# Design review: a nanobody against a Fulvivirga ferritin-like protein

The target is a ferritin-like domain-containing protein from Fulvivirga.

Target sequence: MNKDLEKNIKKLVKINLDAHEGYKTAADNVNDNLLNTFLSQCAKDRKSYALSLAREINIEPDEISTHFKADLHRVWMDLRTSPQKFNAKTVLKECERGEKHAVEAYDDVVKENKYPASLEKQIRLQRDEINNKFDRIREMEKEYDLKDDMRNQQTSVP

Starting nanobody, numbered sequentially along the chain: QVQLQESGGGLVQPGGSLRLSCAASGRDSSMSVVSWFRQAPGKEREFVAVAFSLLGETFYADSVQGRFTVSRDDAKNTVYLQMNSLKPEDTAVYYCAIVKRSDSGIRVDYWGQGTQVTVSS

The predicted pose of the binder on its target:
Amino acid sequence: MNKDLEKNIKKLVKINLDAHEGYKTAADNVNDNLLNTFLSQCAKDRKSYALSLAREINIEPDEISTHFKADLHRVWMDLRTSPQKFNAKTVLKECERGEKHAVEAYDDVVKENKYPASLEKQIRLQRDEINNKFDRIREMEKEYDLKDDMRNQQTSVP
Amino acid sequence: QVQLQESGGGLVQPGGSLRLSCAASGRDSSMSVVSWFRQAPGKEREFVAVAFSLLGETFYADSVQGRFTVSRDDAKNTVYLQMNSLKPEDTAVYYCAIVKRSDSGIRVDYWGQGTQVTVSS
Repeated sequence: MNKDLEKNIKKLVKINLDAHEGYKTAADNVNDNLLNTFLSQCAKDRKSYALSLAREINIEPDEISTHFKADLHRVWMDLRTSPQKFNAKTVLKECERGEKHAVEAYDDVVKENKYPASLEKQIRLQRDEINNKFDRIREMEKEYDLKDDMRNQQTSVP
Repeated sequence: QVQLQESGGGLVQPGGSLRLSCAASGRDSSMSVVSWFRQAPGKEREFVAVAFSLLGETFYADSVQGRFTVSRDDAKNTVYLQMNSLKPEDTAVYYCAIVKRSDSGIRVDYWGQGTQVTVSS
């Protein structure tokens, strides 16, 4: 595997490890049971993607910490220290931003190199799964918006 | 296309209880937001309660808060409205509806046929 290809895979591993930490933090700080379950599953999925990609560059699960340092984005640090400044909709908006960024990074990585067919298929499948989570997060935000509209009693019943 | 069928309406004494059901059929409606509305004689149709599909939250009109409970059974594709401590003011035709947000507020995609609830001695 050439150095440019390996560098790009390492980038995706890092992005997924960061997202895993972000989703764990989000899940720990929401009170809605369905939302907690969804965010916890997203955290598990992103960890799985990181481990699977790391194996493609001969890094085993027990070697992850010697090759990567997961960073917690500032928004998630702020959530941990001042959770009262956040609500579920704000948490979802930050998750949406992160998922959109990840999809763009996956697309860039695929465009920049040629990959073995099985590795390219893995990257594209992970990209599509991340995009599906992005879409579901947006649908959850729409339900919060609908609730706000109903609370304000702005019902235009045809 | 989705069809909604309400059931469980009827005549009940003040202080009594009824449970309404809203069964959805047709193209997959299991991920839809279902709301209850009612229309009393001579009045505009008004919001009663909503069960969200992706969130564990429910929401009620002030006039029914604490007396009515909305719930979902996604396996049966059915939404329920448990109505307790019924008052004559609750007399209305009750409709279930699939709702979405639009640019101008709440949009109803599908209405049920309605079920009559009458609270009288």

All structures and binding outcomes here are computed predictions, not measurements.

## Round 1: L54Y and S104T

Leu54, in the binder's CDR2, rests against the target's Glu139, Met140 and Glu143, and its backbone hydrogen-bonds to Glu143. Ser104 in CDR3 makes no lasting contact.

Together, the edits seem to do nothing to predicted binding, and the starting design remains the running best. Tyr54 keeps the leucine's contacts and also reaches the target's Arg136, while Thr104 stays off the interface. Position 54 apparently has room for a ring but gains little from it.

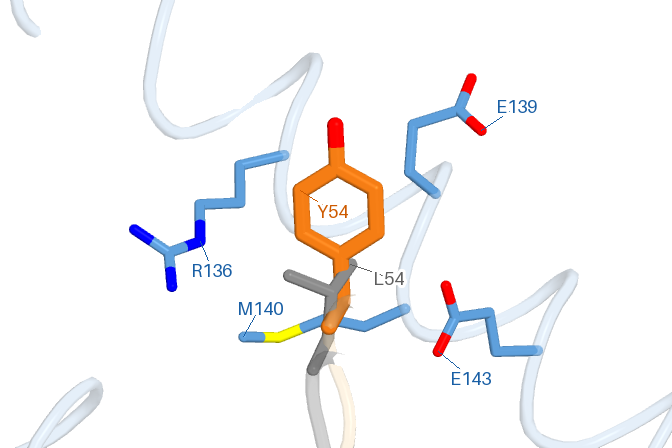
L54Y beside the target's Arg136, Glu139, Met140 and Glu143, with the old side chain gray, the new one orange and target residues blue. Dashes in these pictures mark polar contacts in a single prediction; the text goes by what most predictions agree on, which may be fewer bonds.

## Round 2: S53A, L55F and K100L

In CDR2, Ser53 and the Leu55 backbone hydrogen-bond to the target's Glu143, and Leu55 also lies against Met140, Glu143 and Tyr144. Lys100 in CDR3 grazes the target's Leu146.

Swapped into the running best, these edits sharply impair predicted binding and are dropped. The variant has no reliable placement on the target. A rigid phenylalanine may crowd the space that leucine fills, but any of the edits could be responsible.

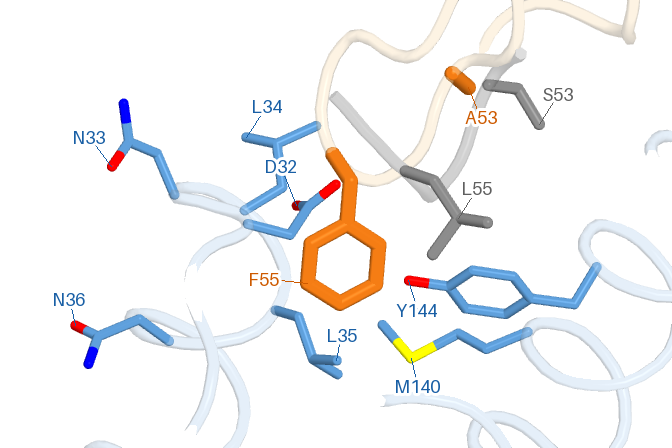
L55F and S53A laid onto the earlier pose, with target residues including Leu34, Met140 and Tyr144.

## Round 3: F52I and E57H

The binder's Phe52 lies across the target's Glu143, Leu146 and Lys147. Its CDR2 neighbour Glu57 forms a salt bridge with that lysine but sits near the like-charged Asp32 of the target.

The variant shows greatly reduced predicted binding and is set aside. Its position on the target is uncertain. Losing the broad aromatic face, the salt bridge or both may outweigh any relief from charge repulsion.

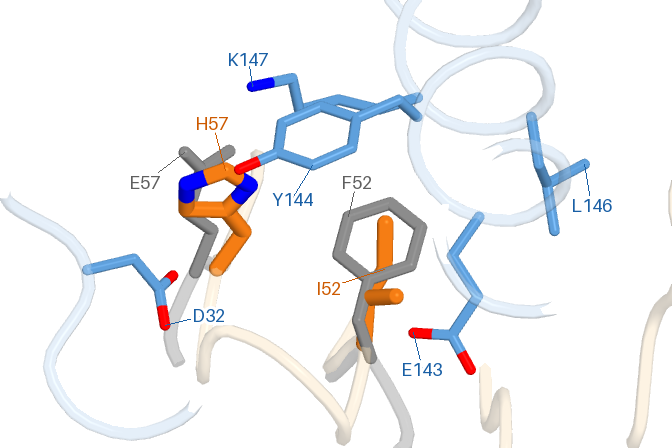
E57H and F52I laid onto the earlier pose, with the target's Asp32, Glu143, Leu146 and Lys147.

## Round 4: L54P

The binder's Leu54 meets the target's Glu139, Met140 and Glu143 and makes a backbone hydrogen bond to Glu143.

The change seems to hurt predicted binding badly and is not kept. No convincing complex emerges. Proline lacks the backbone NH that can donate to a glutamate, and it constrains the loop. Since tyrosine is tolerated here, the backbone probably matters more than the exact side chain.

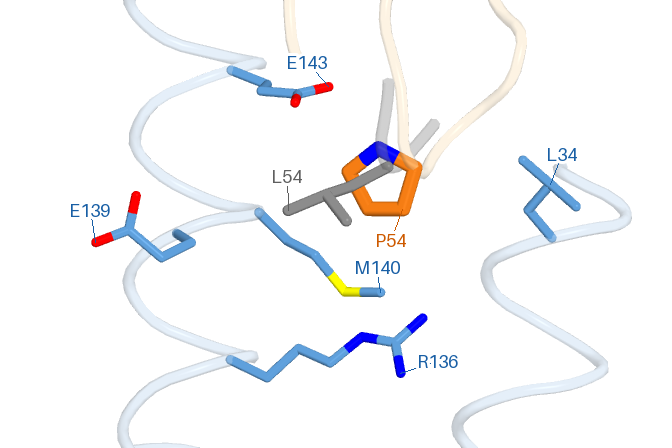
L54P laid onto the earlier pose, with the target's Arg136, Glu139, Met140 and Glu143.

## Round 5: L55P and F59N

The binder's Leu55 touches the target's Met140 and Tyr144 and bonds to Glu143 through its backbone. Phe59, further along CDR2, covers the target's Met150 and Arg151.

In the running best, this pair severely impairs modelled binding and is discarded. The nanobody again finds no dependable pose. Proline would remove a backbone donor and asparagine would give up hydrophobic surface, and their costs cannot be separated.

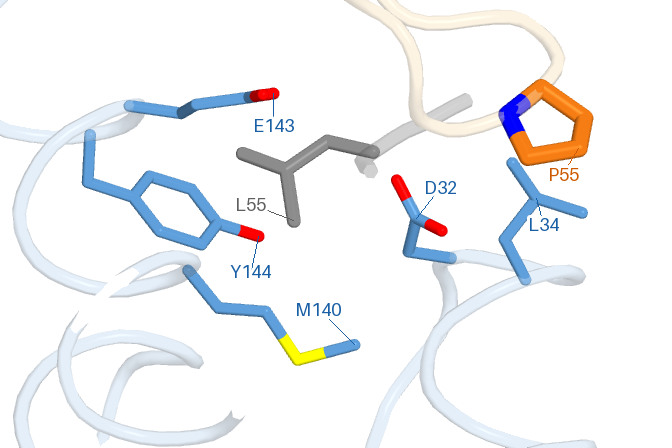
L55P laid onto the earlier pose, with the target's Leu34, Met140, Glu143 and Tyr144.

## Round 6: S30N and S53R

Ser30 in CDR1 has no persistent contact. Ser53 hydrogen-bonds to the target's Glu143 through both backbone and side chain.

The variant shows improved predicted binding and becomes the running best. Asn30 stays clear of the target, Arg53 only brushes Glu143, and the binder's Val99 loses touch with the target's Met150. These contacts do not explain the gain. A positive charge may suit this acidic stretch of helix, though neither edit is tested alone.

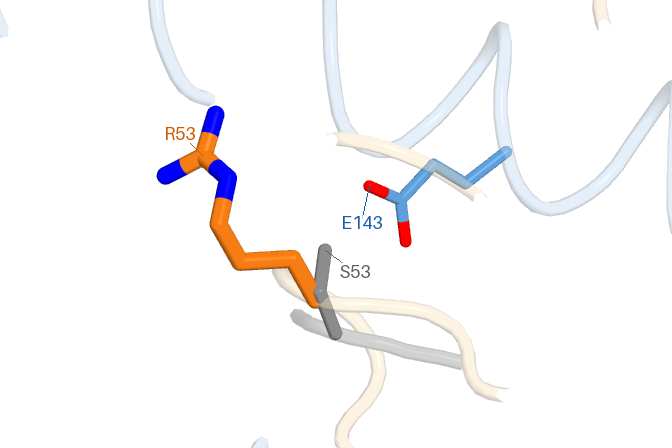
S53R beside the target's Glu143.

## Round 7: G56Q

Gly56 in CDR2 makes only glancing contact with the target's Leu34.

The G56Q change seems to help predicted binding and is carried forward. Gln56 settles against Leu34, although the binder's Val108 leaves the target's Pro158. The glutamine's methylene groups probably cover hydrophobic surface that glycine leaves open.

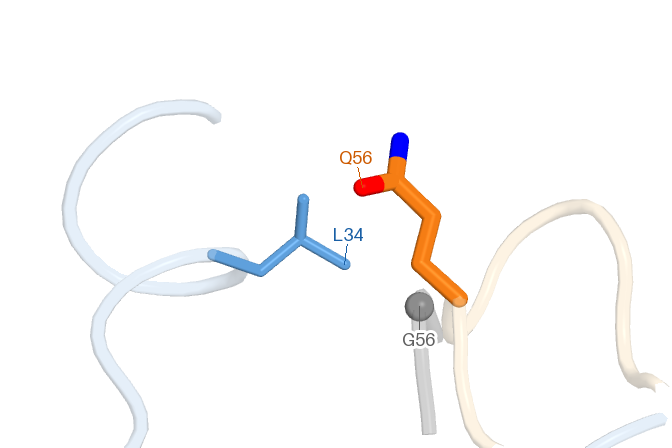
G56Q beside the target's Leu34.

## Round 8: S32Y and F52M

Ser32 in CDR1 hydrogen-bonds to the target's Glu143 in the running best. Phe52 spans the target's Glu143, Leu146 and Lys147.

Swapped in together, the edits strongly impair predicted binding and are rejected. Tyr32 lies against the target's Glu139 instead, while Met52 retains only Leu146 and Lys147. Both positions let go of Glu143, a plausible cause that cannot be pinned on either edit.

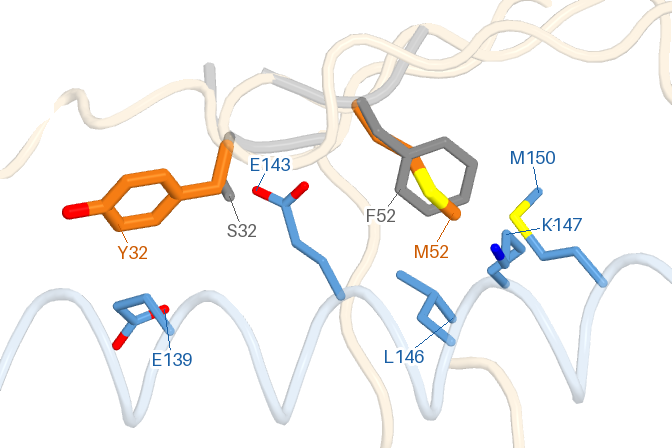
F52M and S32Y with the target's Glu139, Glu143, Leu146, Lys147 and Met150.

## Round 9: S32T and R101A

The binder's Ser32 bonds to the target's Glu143. Arg101 in CDR3 lies along the target's Asp145, Leu146 and Asp149, forming salt bridges with the aspartates.

The variant shows reduced predicted binding, so the running best stands. Thr32 keeps its hydroxyl but only skims Glu143. Ala101 still touches Asp145 and Leu146 but cannot pair with an acid. Either polar loss could account for the decline.

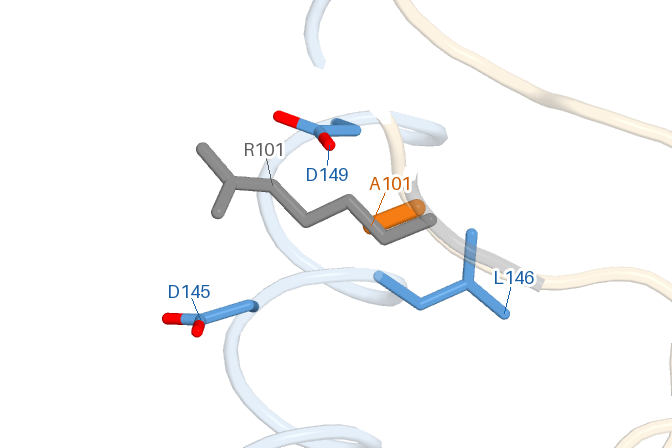
R101A with the target's Asp145, Leu146 and Asp149.

## Round 10: R53K, R101K and I106E

The binder's Arg53 brushes the target's Glu143, and Arg101 pairs with Asp145 and Asp149. Ile106 in CDR3 sits against the target's Leu146, Asp149, Met150 and Gln153.

The combination seems to help predicted binding and becomes the running best. The pose shifts, and Lys53 makes a backbone hydrogen bond to Glu143. Lys101 keeps the Asp149 salt bridge and lies along the target's Lys142, Asp145 and Leu146, while Glu106 leaves the interface. Among other rearrangements, the binder's Val99 regains Met150, and its Phe47 and Phe59 meet the target's tail at Ser156 and Pro158. The benefit may come from this reseating, and no single edit can be credited.

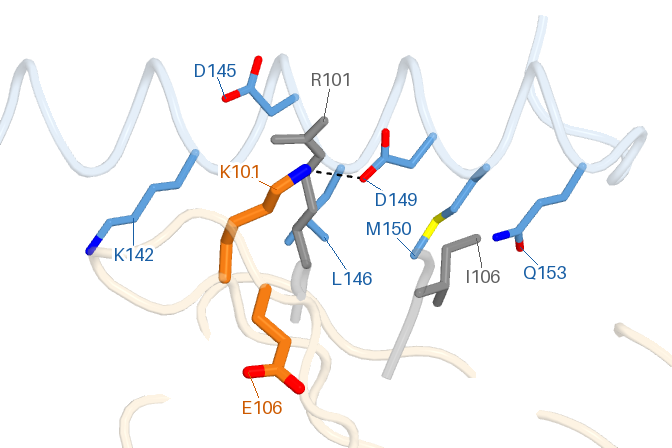
R101K and I106E with the target's Lys142, Asp145, Leu146, Asp149, Met150 and Gln153.

## Round 11: V33L

Val33 in CDR1 nestles against the target's Glu143 and Leu146.

Placed in the running best, V33L impairs predicted binding and is not retained. Leu33 touches the target's Lys142 and Glu143 but loses Leu146. The pose moves, taking the binder's Val50 away from Met150. The longer side chain probably fits poorly where valine sits snugly.

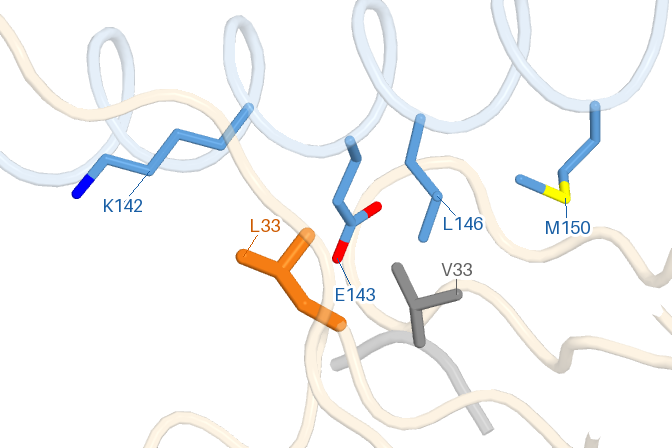
V33L with the target's Lys142, Glu143, Leu146 and Met150.

## Round 12: F52L

The binder's Phe52 covers the target's Glu143, Leu146 and Lys147.

The F52L variant shows reduced predicted binding and is left behind. Leu52 reaches only Lys147, and the binder's Phe47 and Phe59 lose their contacts with Ser156 and Pro158 in the target's tail. This edit isolates position 52 and suggests that hydrophobicity is not enough without the breadth of the ring.

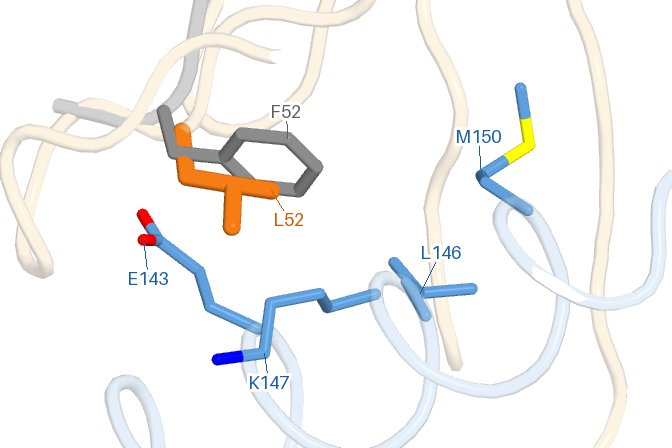
F52L with the target's Glu143, Leu146, Lys147 and Met150.

## Round 13: F52S and Q56A

The binder's Phe52 lies on the target's helix at Glu143, Leu146 and Lys147, and Gln56 leans on the target's Leu34.

The pair seems to hurt predicted binding greatly and is dropped. The model cannot place the variant with confidence. Both edits shrink side chains that earlier single edits suggest are useful, so each may contribute.

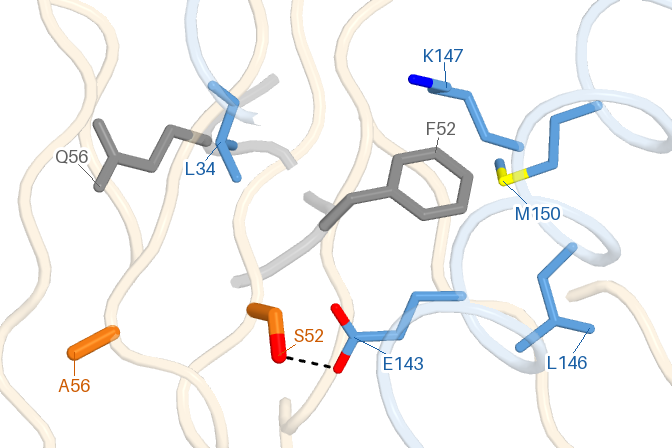
F52S and Q56A laid onto the earlier pose, with the target's Leu34, Glu143, Leu146, Lys147 and Met150.

## Round 14: V33N

The binder's Val33 touches the target's Glu143 and Leu146.

Introduced into the running best, V33N sharply impairs predicted binding and is discarded. Asn33 meets the same residues, but the pose shifts and the binder's Ser32 and Lys53 lose their hydrogen bonds to Glu143. A polar amide likely suits Leu146 poorly. With the leucine result, this suggests that position 33 needs to be both compact and nonpolar.

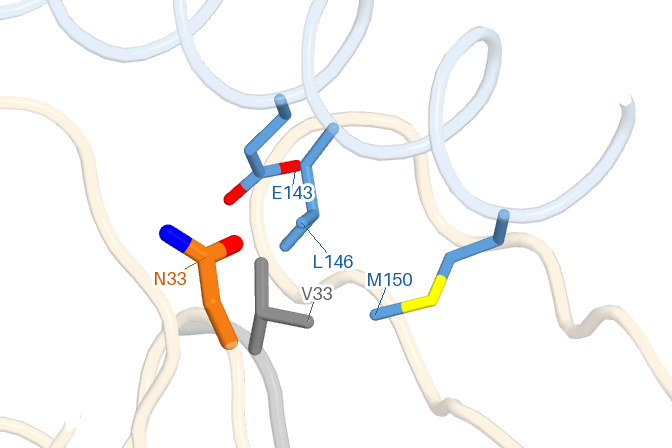
V33N with the target's Glu143, Leu146 and Met150.

## Round 15: V99D and R107W

In CDR3, Val99 contacts the target's Leu146 and Met150. Arg107 lies against Leu146 and hydrogen-bonds to the target's Gln153.

The variant shows much weaker predicted binding, leaving the running best unchanged. Asp99 keeps only Leu146. Trp107 meets the target's Asp145 and Leu146 and bonds to Asp149, while the binder's Lys101 loses contact with Asp145 and Leu146. A carboxylate on hydrophobic surface may be costly, and the bulky indole may displace the lysine.

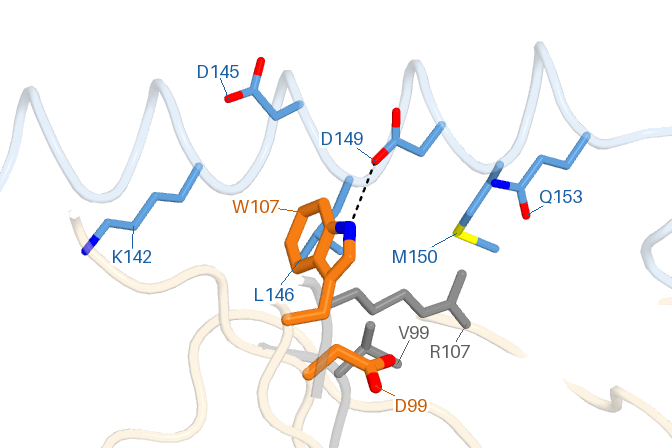
R107W and V99D with the target's Lys142, Asp145, Leu146, Asp149, Met150 and Gln153.

## The overall best design

The best design comes from round 10 and differs from the start by S30N, S53K, G56Q, R101K and I106E. Its predicted binding is far better than the starting design's, and its interface is modelled with confidence.

Final sequence: QVQLQESGGGLVQPGGSLRLSCAASGRDSNMSVVSWFRQAPGKEREFVAVAFKLLQETFYADSVQGRFTVSRDDAKNTVYLQMNSLKPEDTAVYYCAIVKKSDSGERVDYWGQGTQVTVSS

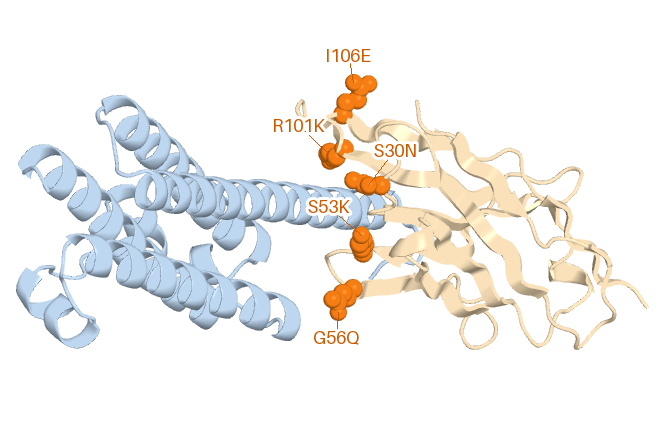
The whole final complex, with the target pale blue, the binder pale orange and side chains that differ from the start as orange spheres.

## What this target wants from a binder

The predictions favor a binder organized around the target's Glu143, with hydrogen bonds from Ser32 and the backbone of binder positions 53 to 55. Position 54 accepts leucine or tyrosine, and the improved designs carry a basic residue at 53.

Nonpolar cover of the target's Leu146 and Met150 comes from the binder's Val33, Val50, Phe52 and Val99. Single edits support a compact hydrophobic residue at 33, a broad ring at 52, and glutamine over glycine at 56, facing the target's Leu34.

Around this core, the best model pairs the binder's Glu57 with the target's Lys147, Lys101 with Asp149, and Asp103 with Arg138 and Lys142, though none of these salt bridges is tested alone.

The predictions disfavor proline at 54, a longer or polar residue at 33, and loss of the ring at 52. Proline or phenylalanine at 55, replacing Ser32, removing the charge at 101, an acid at 99 and tryptophan at 107 also warrant caution, although each fares poorly only alongside other edits.